Target, probable transcription termination protein NusA from Candidatus Woesearchaeota archaeon: MKIKYDIKSMRFISIFEALTGAGVKDCFEHNDRIIFIVKKGDIKKALGVKARNVNKIEKTINKKIKIVEYSDKLEEFIRNIFFPCRIERIEKKDGTILVVPKDKHDRGKMIGKNAENLRLAEKIVKRFFNDVKEIKIPKNF
Starting binder, a 78-residue minibinder: EEVQEFDLDGYEIEVRPLKGKERPDVSDLIRAVFEAYRALETGRPARLVRPEKRDGDVVRFLVPYRGHWYEIVFRRKQ

Co-folded model of the target and the binder:
Amino acid sequence: MKIKYDIKSMRFISIFEALTGAGVKDCFEHNDRIIFIVKKGDIKKALGVKARNVNKIEKTINKKIKIVEYSDKLEEFIRNIFFPCRIERIEKKDGTILVVPKDKHDRGKMIGKNAENLRLAEKIVKRFFNDVKEIKIPKNF
Amino acid sequence: EEVQEFDLDGYEIEVRPLKGKERPDVSDLIRAVFEAYRALETGRPARLVRPEKRDGDVVRFLVPYRGHWYEIVFRRKQ
Repeated sequence: MKIKYDIKSMRFISIFEALTGAGVKDCFEHNDRIIFIVKKGDIKKALGVKARNVNKIEKTINKKIKIVEYSDKLEEFIRNIFFPCRIERIEKKDGTILVVPKDKHDRGKMIGKNAENLRLAEKIVKRFFNDVKEIKIPKNF
Repeated sequence: EEVQEFDLDGYEIEVRPLKGKERPDVSDLIRAVFEAYRALETGRPARLVRPEKRDGDVVRFLVPYRGHWYEIVFRRKQ
């Protein structure tokens, strides 16, 4: 698998590290938002006190961002991606991840308008877990 | 085999593992890539990377990362 970083992405990563001190595992753009996957253990550093670093980064790069903590454990990573949504359980079968939400409110937030949050979650997971094909969030649970 | 590619100032740059399967943090790779680029332009010794023998239009550097070796390969764009 090849992951390509252009000069724009390299600049975003460098700015992020300079402002936060957090290690960046990966970075990419999705629907005009820059997604930063930060090194496990660096989430507090990345966010800063009361998440003050988010605004600082967004002002500097003139883009909205999302910060997700990396994990090499699939279930933990899924929970990090959907935070603060509550997940009852996660099951994997044949490349499909079934994410069972705690309630309908959490389900709605996980999916998002026009399924944009679900599609983003799939894109994030696929960059690190190449045997994952899709994420499904059931209607009846 | 995960290969991370960078595009910098007329070079196509690939980073590939020689004996590791862990994907390095991209922020660490960017520092190594910039150091290698400066060493290539100025001839100064690199601190984070080791230059390898030049082979035509291709310049290679080695970078240690968490007990494993990675190769940084610079190829000038046509």

The site on the target combines an edge strand (Lys2 to Tyr5), a helix with a greasy face (Met10, Ile13) and an acidic residue (Glu17), a loop and strand around Val24, Lys25 and Asp26, and a second helix ending near Arg127 and Phe128. Lys39 lies in a nearby loop. The binder lays its first strand, residues 3 to 8, along the target's edge strand. Its loop at 23 to 25 and its first helix, from residue 26, cover the rest.

Structures and outcomes alike come from a prediction model, not from measurement, and real binding may differ.

The template is the best design so far. Every trial starts from it, and mutations carry forward only when the template is replaced.

## Trial 1

What happens when aspartate 7 to serine, on the first strand, is combined with isoleucine 30 to valine, on the first helix?

Prediction: the variant ranks level with the template, which stays. Residue 7 meets target Tyr5 through a backbone-backbone hydrogen bond, and serine keeps it. Valine 30 still packs against target Met10 and Ile13, as isoleucine did. Both replacements probably pass because one contact is made by backbone and the other stays greasy.

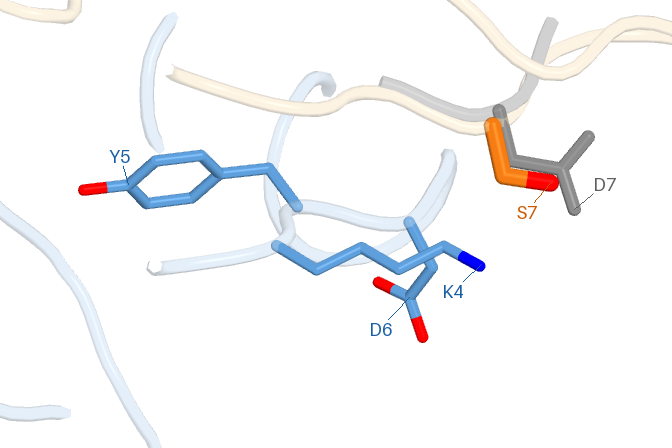
Aspartate 7 to serine near target Lys4, Tyr5 and Asp6; old side chain gray, new one orange, target residues blue. Throughout, dashed lines are the polar contacts of just the one model drawn; the description keeps to bonds found in a majority of the models.

## Trial 2

How does the template respond to glutamate 5 to arginine, on the strand, with valine 26 to isoleucine, at the start of the helix?

Prediction: this pair ranks far lower, and the template stays. Glu5 forms a salt bridge with target Lys2 and packs on Lys2 and Lys4. Val26 nestles among Tyr5, Ile13, Val24, Lys25 and Asp26. The variant's placement is too uncertain to read new contacts. Arginine would bring positive charge to two lysines, a likely problem, but the share due to isoleucine is unknown.

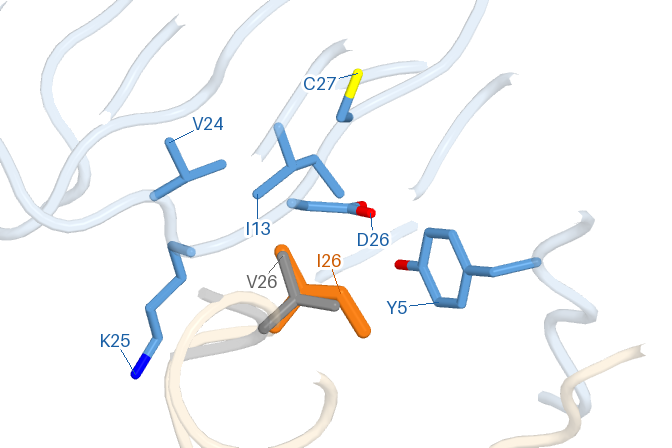
Valine 26 to isoleucine, with target Tyr5, Ile13, Val24, Lys25, Asp26 and Cys27.

## Trial 3

Aspartate 7 to serine returns, now with arginine 23 to glutamate in the loop before the helix. What follows?

Prediction: binding is expected to be much weaker, so the template holds. Arg23 packs on target Ile3 and Phe128, its side chain hydrogen-bonds to the backbone of Arg127, and its own backbone bonds to Lys25. No reliable pose replaces these contacts. Since serine 7 was harmless in trial 1, suspicion falls on position 23, where the shorter, oppositely charged glutamate probably cannot stand in for arginine.

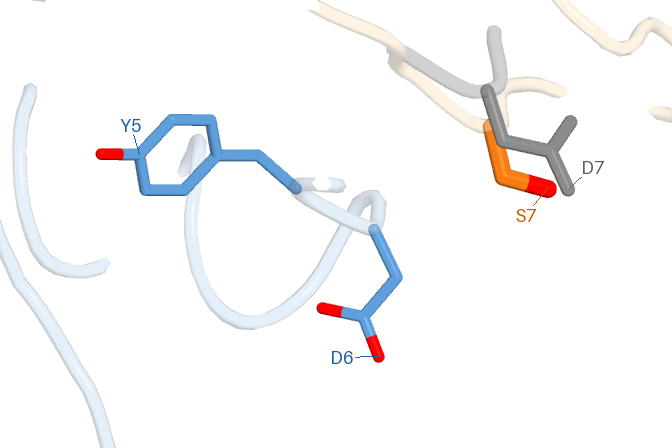
Aspartate 7 to serine beside target Tyr5 and Asp6.

## Trial 4

Can the interface take glutamate 5 to alanine, phenylalanine 6 to leucine and arginine 23 to isoleucine together?

Prediction: these three mutations are predicted to diminish binding severely; none is kept. At stake are Glu5's salt bridge with target Lys2, Phe6's packing on Tyr5 and Met10, and Arg23's contacts around Arg127 and Phe128. The model settles on no dependable arrangement. Isoleucine lacks arginine's polar, charged end, which may matter, but the trial cannot divide the blame.

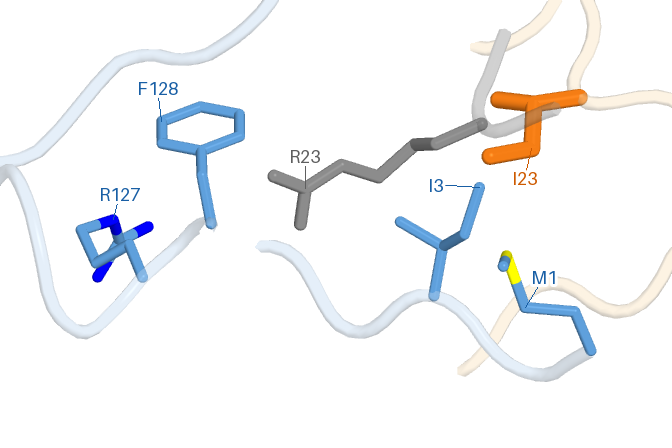
Arginine 23 to isoleucine, with target Met1, Ile3, Arg127 and Phe128.

## Trial 5

Four mutations arrive together: glutamate 1 to tyrosine, phenylalanine 6 to arginine, aspartate 7 to asparagine and arginine 23 to methionine. Where does the variant land?

Prediction: it ranks far worse than the template, which is unchanged. Residue 1 only grazes target Met1, so it has little to lose. Phe6, by contrast, packs on Tyr5 and Met10, and Arg23 holds the Arg127 and Phe128 region. The new pose is unreliable. Charged arginine is probably a poor substitute for phenylalanine beside Met10, though no single mutation is isolated.

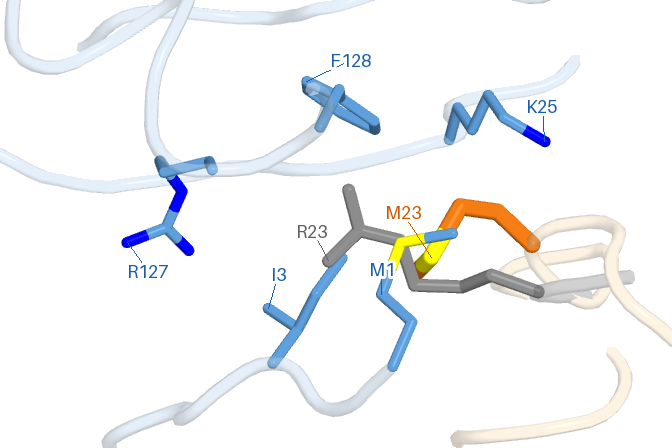
Arginine 23 to methionine, with target Met1, Ile3, Lys25, Arg127 and Phe128.

## Trial 6

The pair from trial 1, aspartate 7 to serine and isoleucine 30 to valine, is joined by aspartate 25 to leucine in the loop. Does the third mutation matter?

Prediction: the variant ranks higher and becomes the new template, carrying all three mutations. Asp25 had a salt bridge with target Lys25. Leu25 gives that up but packs on Gly23, Val24, Lys25 and Lys39. Because the other two alone made no difference, leucine 25 probably supplies the gain, perhaps by covering more of the surface with a greasy side chain.

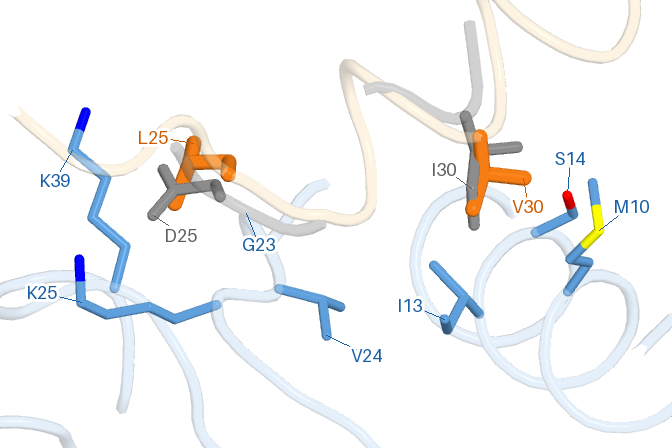
Aspartate 25 to leucine and isoleucine 30 to valine, with target Met10, Ile13, Ser14, Gly23, Val24, Lys25 and Lys39.

## Trial 7

What do valine 3 to glutamine, leucine 8 to phenylalanine, leucine 25 to arginine and arginine 31 to alanine do as a set?

Prediction: the set is predicted to bind far worse, and the template remains. Val3 makes only slight contact, while Leu8 packs on target Ile7, Leu25 covers the Lys25 and Lys39 area, and Arg31 forms a salt bridge with Glu17. The resulting pose cannot be trusted. Arginine 25 would put positive charge near two lysines, a plausible cost among several.

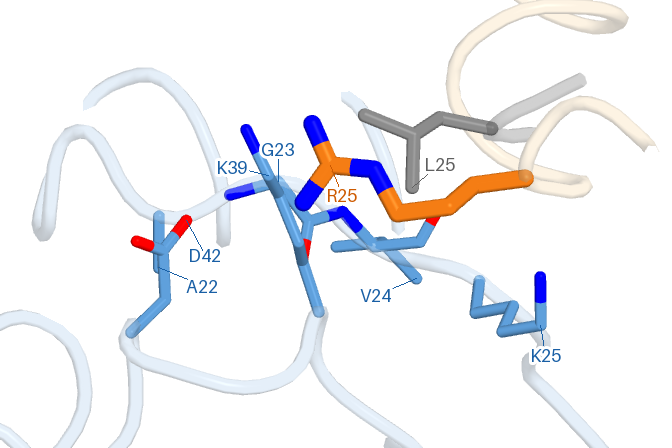
Leucine 25 to arginine laid onto the earlier design's pose, with target Ala22, Gly23, Val24, Lys25, Lys39 and Asp42.

## Trial 8

Phenylalanine 6 to leucine, leucine 25 to asparagine, valine 33 to glutamate and phenylalanine 34 to leucine: how does the template fare with all four?

Prediction: it drops far down the ranking, and none is adopted. Phe6, Val33 and Phe34 all pack on target Met10, and Leu25 packs around Val24. No firm pose survives. A charged glutamate facing methionine is a likely mismatch, but the mutations are not tested separately.

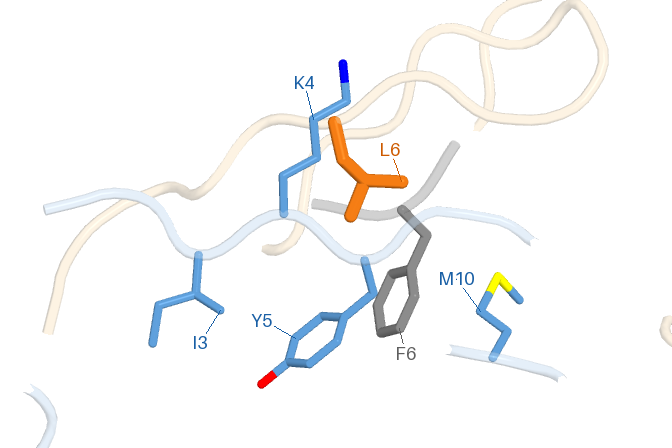
Phenylalanine 6 to leucine laid onto the earlier design's pose, with target Ile3, Lys4, Tyr5 and Met10.

## Trial 9

Glutamate 2 to leucine, near the start of the chain, is paired with phenylalanine 6 to tyrosine. Better, worse or level?

Prediction: the pair ranks lower, and the template stands. Yet Tyr6 still packs on target Tyr5 and Met10, and Leu2 touches Met1 and Ile3 only lightly. Arg66 even gains a salt bridge with Glu17, while Val26 loses its packing on Val24. These contacts do not clearly explain the drop.

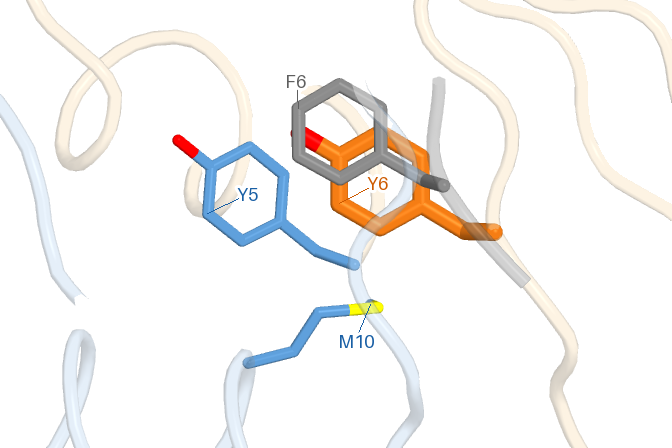
Phenylalanine 6 to tyrosine beside target Tyr5 and Met10.

## Trial 10

Glutamate 1 to aspartate and valine 15 to alanine both fall where the template has no steady contact with the target. Can they matter?

Prediction: they are predicted to boost binding together, and both enter the template. Neither new residue touches the target. Elsewhere, Arg23 gains packing on target Lys25, and Arg66 no longer sits near the like-charged Lys39. Those shifts fit the gain, but how the mutations cause them is unclear.

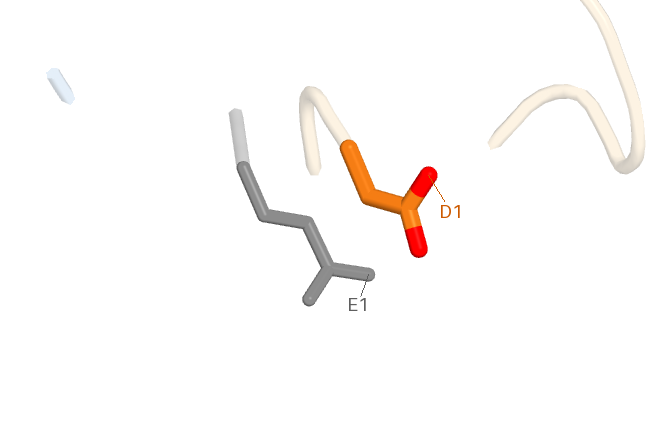
Glutamate 1 to aspartate, with no target residue close enough to be drawn.

## Trial 11

What becomes of the template with glutamine 4 to tryptophan on the strand and leucine 25 to lysine in the loop?

Prediction: the double mutant is expected to bind much more weakly, so the template is retained. Gln4 packs on target Tyr5, and Leu25 on Gly23, Val24, Lys25 and Lys39. The variant has no trustworthy pose. Lysine 25 would add positive charge beside two lysines, probably unfavorably, while tryptophan's effect remains unseparated.

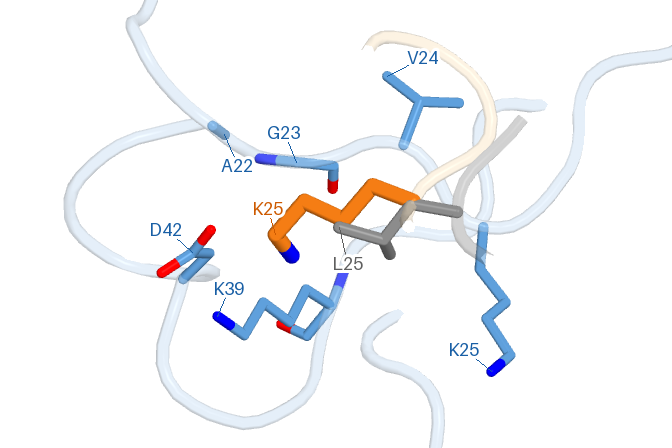
Leucine 25 to lysine laid onto the earlier design's pose, with target Ala22, Gly23, Val24, Lys25, Lys39 and Asp42.

## Trial 12

Arginine 23 to proline, leucine 25 to methionine and valine 30 to alanine come together. Which contacts last?

Prediction: the variant ranks far worse, and the template stays. Methionine 25 keeps all of leucine's packing partners. Proline 23, however, loses arginine's contacts with target Lys25, Asp26, Arg127 and Phe128, and alanine 30 only brushes Met10. The losses at 23 and 30 are the likelier causes, since proline lacks arginine's charge and alanine is small.

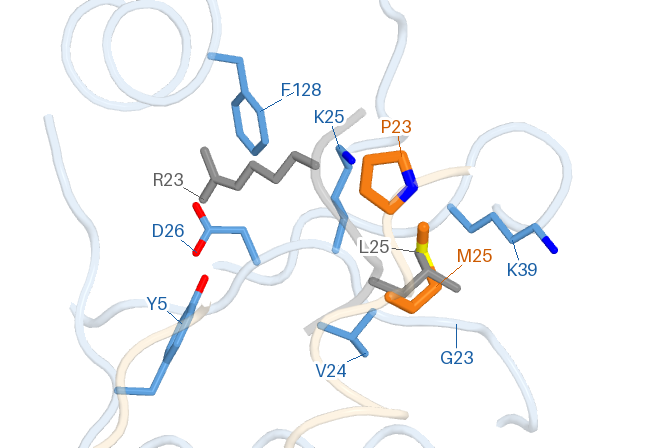
Leucine 25 to methionine and arginine 23 to proline, with target Tyr5, Gly23, Val24, Lys25, Asp26, Lys39 and Phe128.

## Trial 13

How well does the template tolerate proline 24 to serine, leucine 25 to phenylalanine and phenylalanine 34 to alanine?

Prediction: poorly, as it is predicted to bind far worse; nothing is carried forward. Phenylalanine 25 keeps target Val24 and Lys39 but loses packing on Gly23 and Lys25. Alanine 34 no longer reaches Met10, probably because it is too small. The unmutated Arg23 also loses its contacts with Lys25 and Asp26. The combined damage cannot be assigned to one mutation.

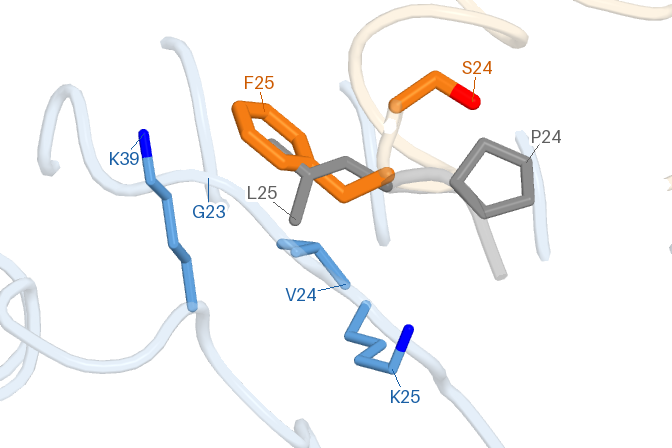
Leucine 25 to phenylalanine and proline 24 to serine, with target Gly23, Val24, Lys25 and Lys39.

## Trial 14

Two neighbors turn aromatic: leucine 25 to tyrosine and valine 26 to tyrosine. Is there room?

Prediction: the variant ranks far lower, leaving the template as it was. Val26 packs among target Tyr5, Ile13, Val24, Lys25 and Asp26, with a backbone-backbone hydrogen bond to Val24. No secure pose shows where the tyrosines go. The much larger side chain at 26 may not fit, but position 25 changes too.

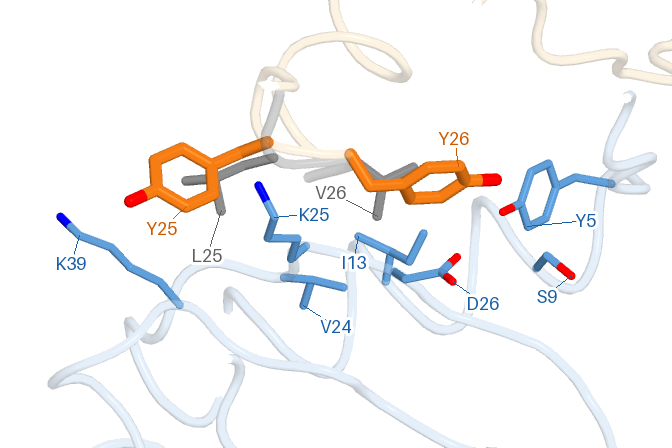
Valine 26 to tyrosine and leucine 25 to tyrosine, with target Tyr5, Ser9, Ile13, Val24, Lys25, Asp26 and Lys39.

## Trial 15

Glutamate 5 to aspartate, leucine 8 to arginine, leucine 25 to phenylalanine and valine 26 to tyrosine: what is the joint effect?

Prediction: binding is predicted to diminish drastically, and the template is untouched. Glu5 now has salt bridges with target Lys2 and Lys4, Leu8 packs on Ile7, and positions 25 and 26 cover the Val24 region. The model offers no convincing replacement pose. Tyrosine's bulk at 26 may again be a burden, though four changes overlap.

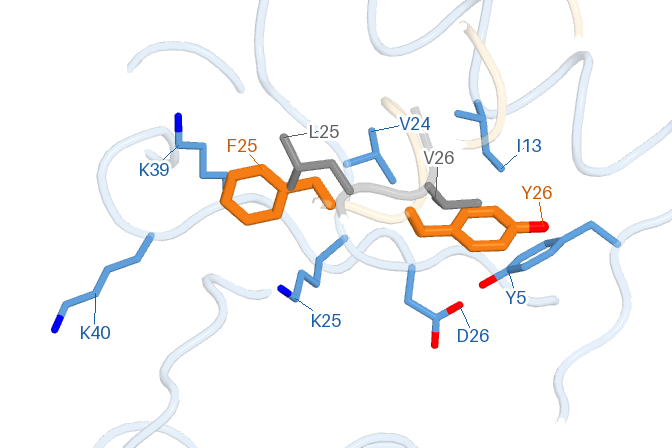
Valine 26 to tyrosine and leucine 25 to phenylalanine laid onto the earlier design's pose, with target Tyr5, Ile13, Val24, Lys25, Asp26, Lys39 and Lys40.

## Trial 16

Does the template accept phenylalanine 6 to tyrosine, serine 7 to arginine and leucine 25 to isoleucine?

Prediction: the trio ranks far worse, so the template persists. Phe6 packs on target Tyr5 and Met10, Ser7 makes backbone-backbone hydrogen bonds with Tyr5 and Ile7, and Leu25 spans Gly23 to Lys25 and Lys39. The pose is lost to uncertainty. Arginine 7 adds bulk and charge on the strand, a possible cause that the trial does not isolate.

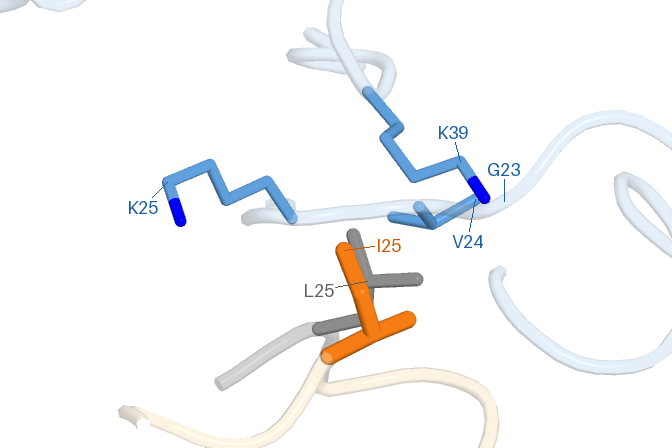
Leucine 25 to isoleucine, with target Gly23, Val24, Lys25 and Lys39.

## Trial 17

Glutamate 5 to valine lies at the interface; aspartate 9 to asparagine, glutamate 12 to aspartate and proline 51 to leucine lie away from it. What is the result?

Prediction: this variant ranks better and becomes the template, with all four mutations. Valine 5 gives up the salt bridges with target Lys2 and Lys4 but keeps packing on both, along with the backbone-backbone hydrogen bonds to Ile3 and Tyr5. Greasy valine probably suits the nonpolar stretches of the lysine side chains. The other three touch nothing on the target, and their share is unknown.

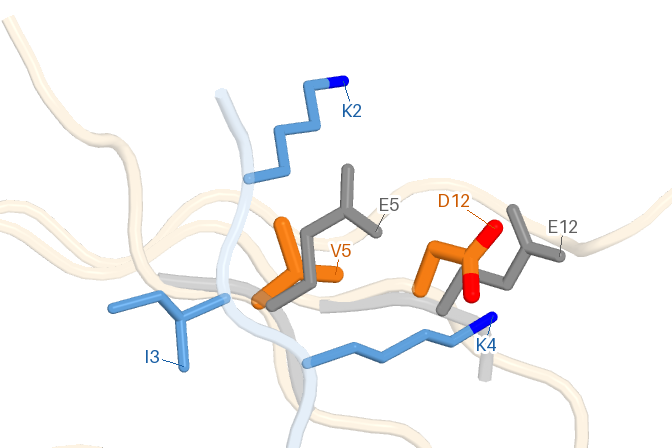
Glutamate 5 to valine and glutamate 12 to aspartate, with target Lys2, Ile3 and Lys4.

## Trial 18

What if two strand residues turn more polar, valine 3 to threonine and valine 5 to serine?

Prediction: the ranking is essentially unchanged, and the template stays. Threonine 3 loses only light touches on target Met1, Lys2 and Ile3. Serine 5 keeps packing on Lys4 and its backbone bond to Tyr5, but loses packing on Lys2 and the bond to Ile3. The contacts alone would suggest a loss, so they do not explain the tie.

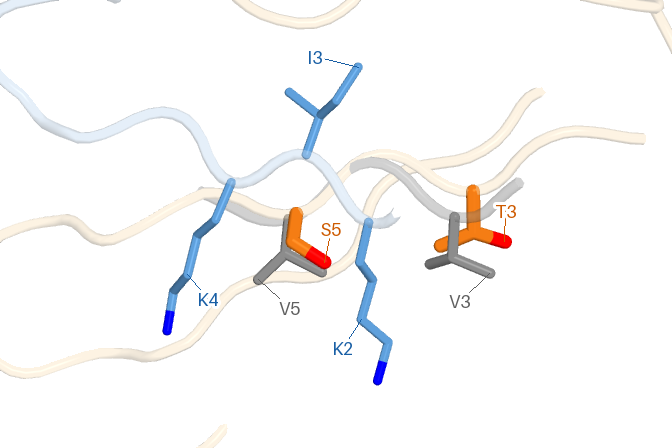
Valine 5 to serine and valine 3 to threonine, with target Lys2, Ile3 and Lys4.

## Trial 19

Valine 3 to threonine is tried again, with glutamate 52 to leucine and isoleucine 72 to valine, both remote from the target. Does anything move?

Prediction: the variant ranks about equal, and the template is kept. Threonine 3 still grazes target Lys2, and the other two positions have no steady contact before or after. With so little changed at the interface, a level result is unsurprising.

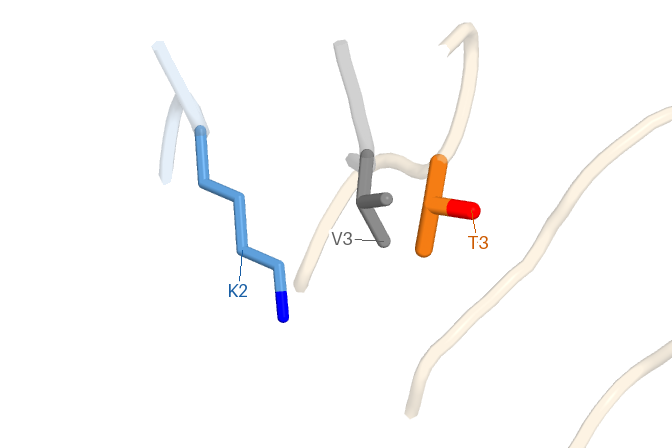
Valine 3 to threonine beside target Lys2.

## What this target wants

The overall best is the template adopted in trial 17, which ranks far better than the starting design: DEVQVFSLNGYDIEARPLKGKERPLVSDLVRAVFEAYRALETGRPARLVRLEKRDGDVVRFLVPYRGHWYEIVFRRKQ

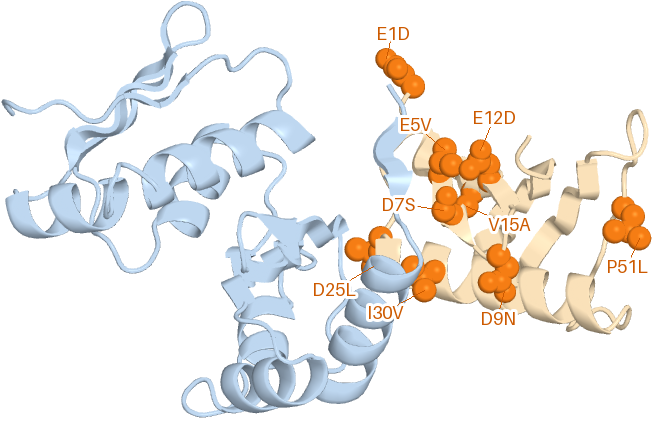
The whole final complex, target pale blue and binder pale orange, with side chains that differ from the start as orange spheres.

The predictions favor a binder strand paired with the target's Lys2 to Tyr5 edge. Position 7 works there largely through its backbone: aspartate and serine rank level, while asparagine and arginine appear only in losing combinations. Position 5 can be glutamate, valine or serine, but arginine, beside two lysines, looks risky. Position 3 seems permissive toward threonine.

Around Met10 and Ile13, the binder wants greasy side chains: phenylalanine at 6 and 34, valine at 33, and valine or isoleucine at 30. Every trial that replaces Phe6 ranks lower, even with tyrosine, though always alongside other mutations.

Leucine at 25 has the clearest support, since trials 1 and 6 nearly isolate its gain over aspartate. Later substitutes all sit in losing combinations, so leucine's superiority over each remains unproven. Lysine and arginine there also face target Lys25 and Lys39. Position 26 favors compact valine, with doubt about how much isoleucine or tyrosine costs by itself.

Arginine at 23 appears valuable for reaching the Arg127 and Phe128 region; glutamate, isoleucine, methionine and proline all accompany large predicted losses. Arg31 and Arg66 offer positive charge to target Glu17, whereas binder Asp28 remains near that same acidic residue, an untested spot for improvement.

Finally, distant mutations can accompany a better ranking, as in trial 10, without the contacts explaining why.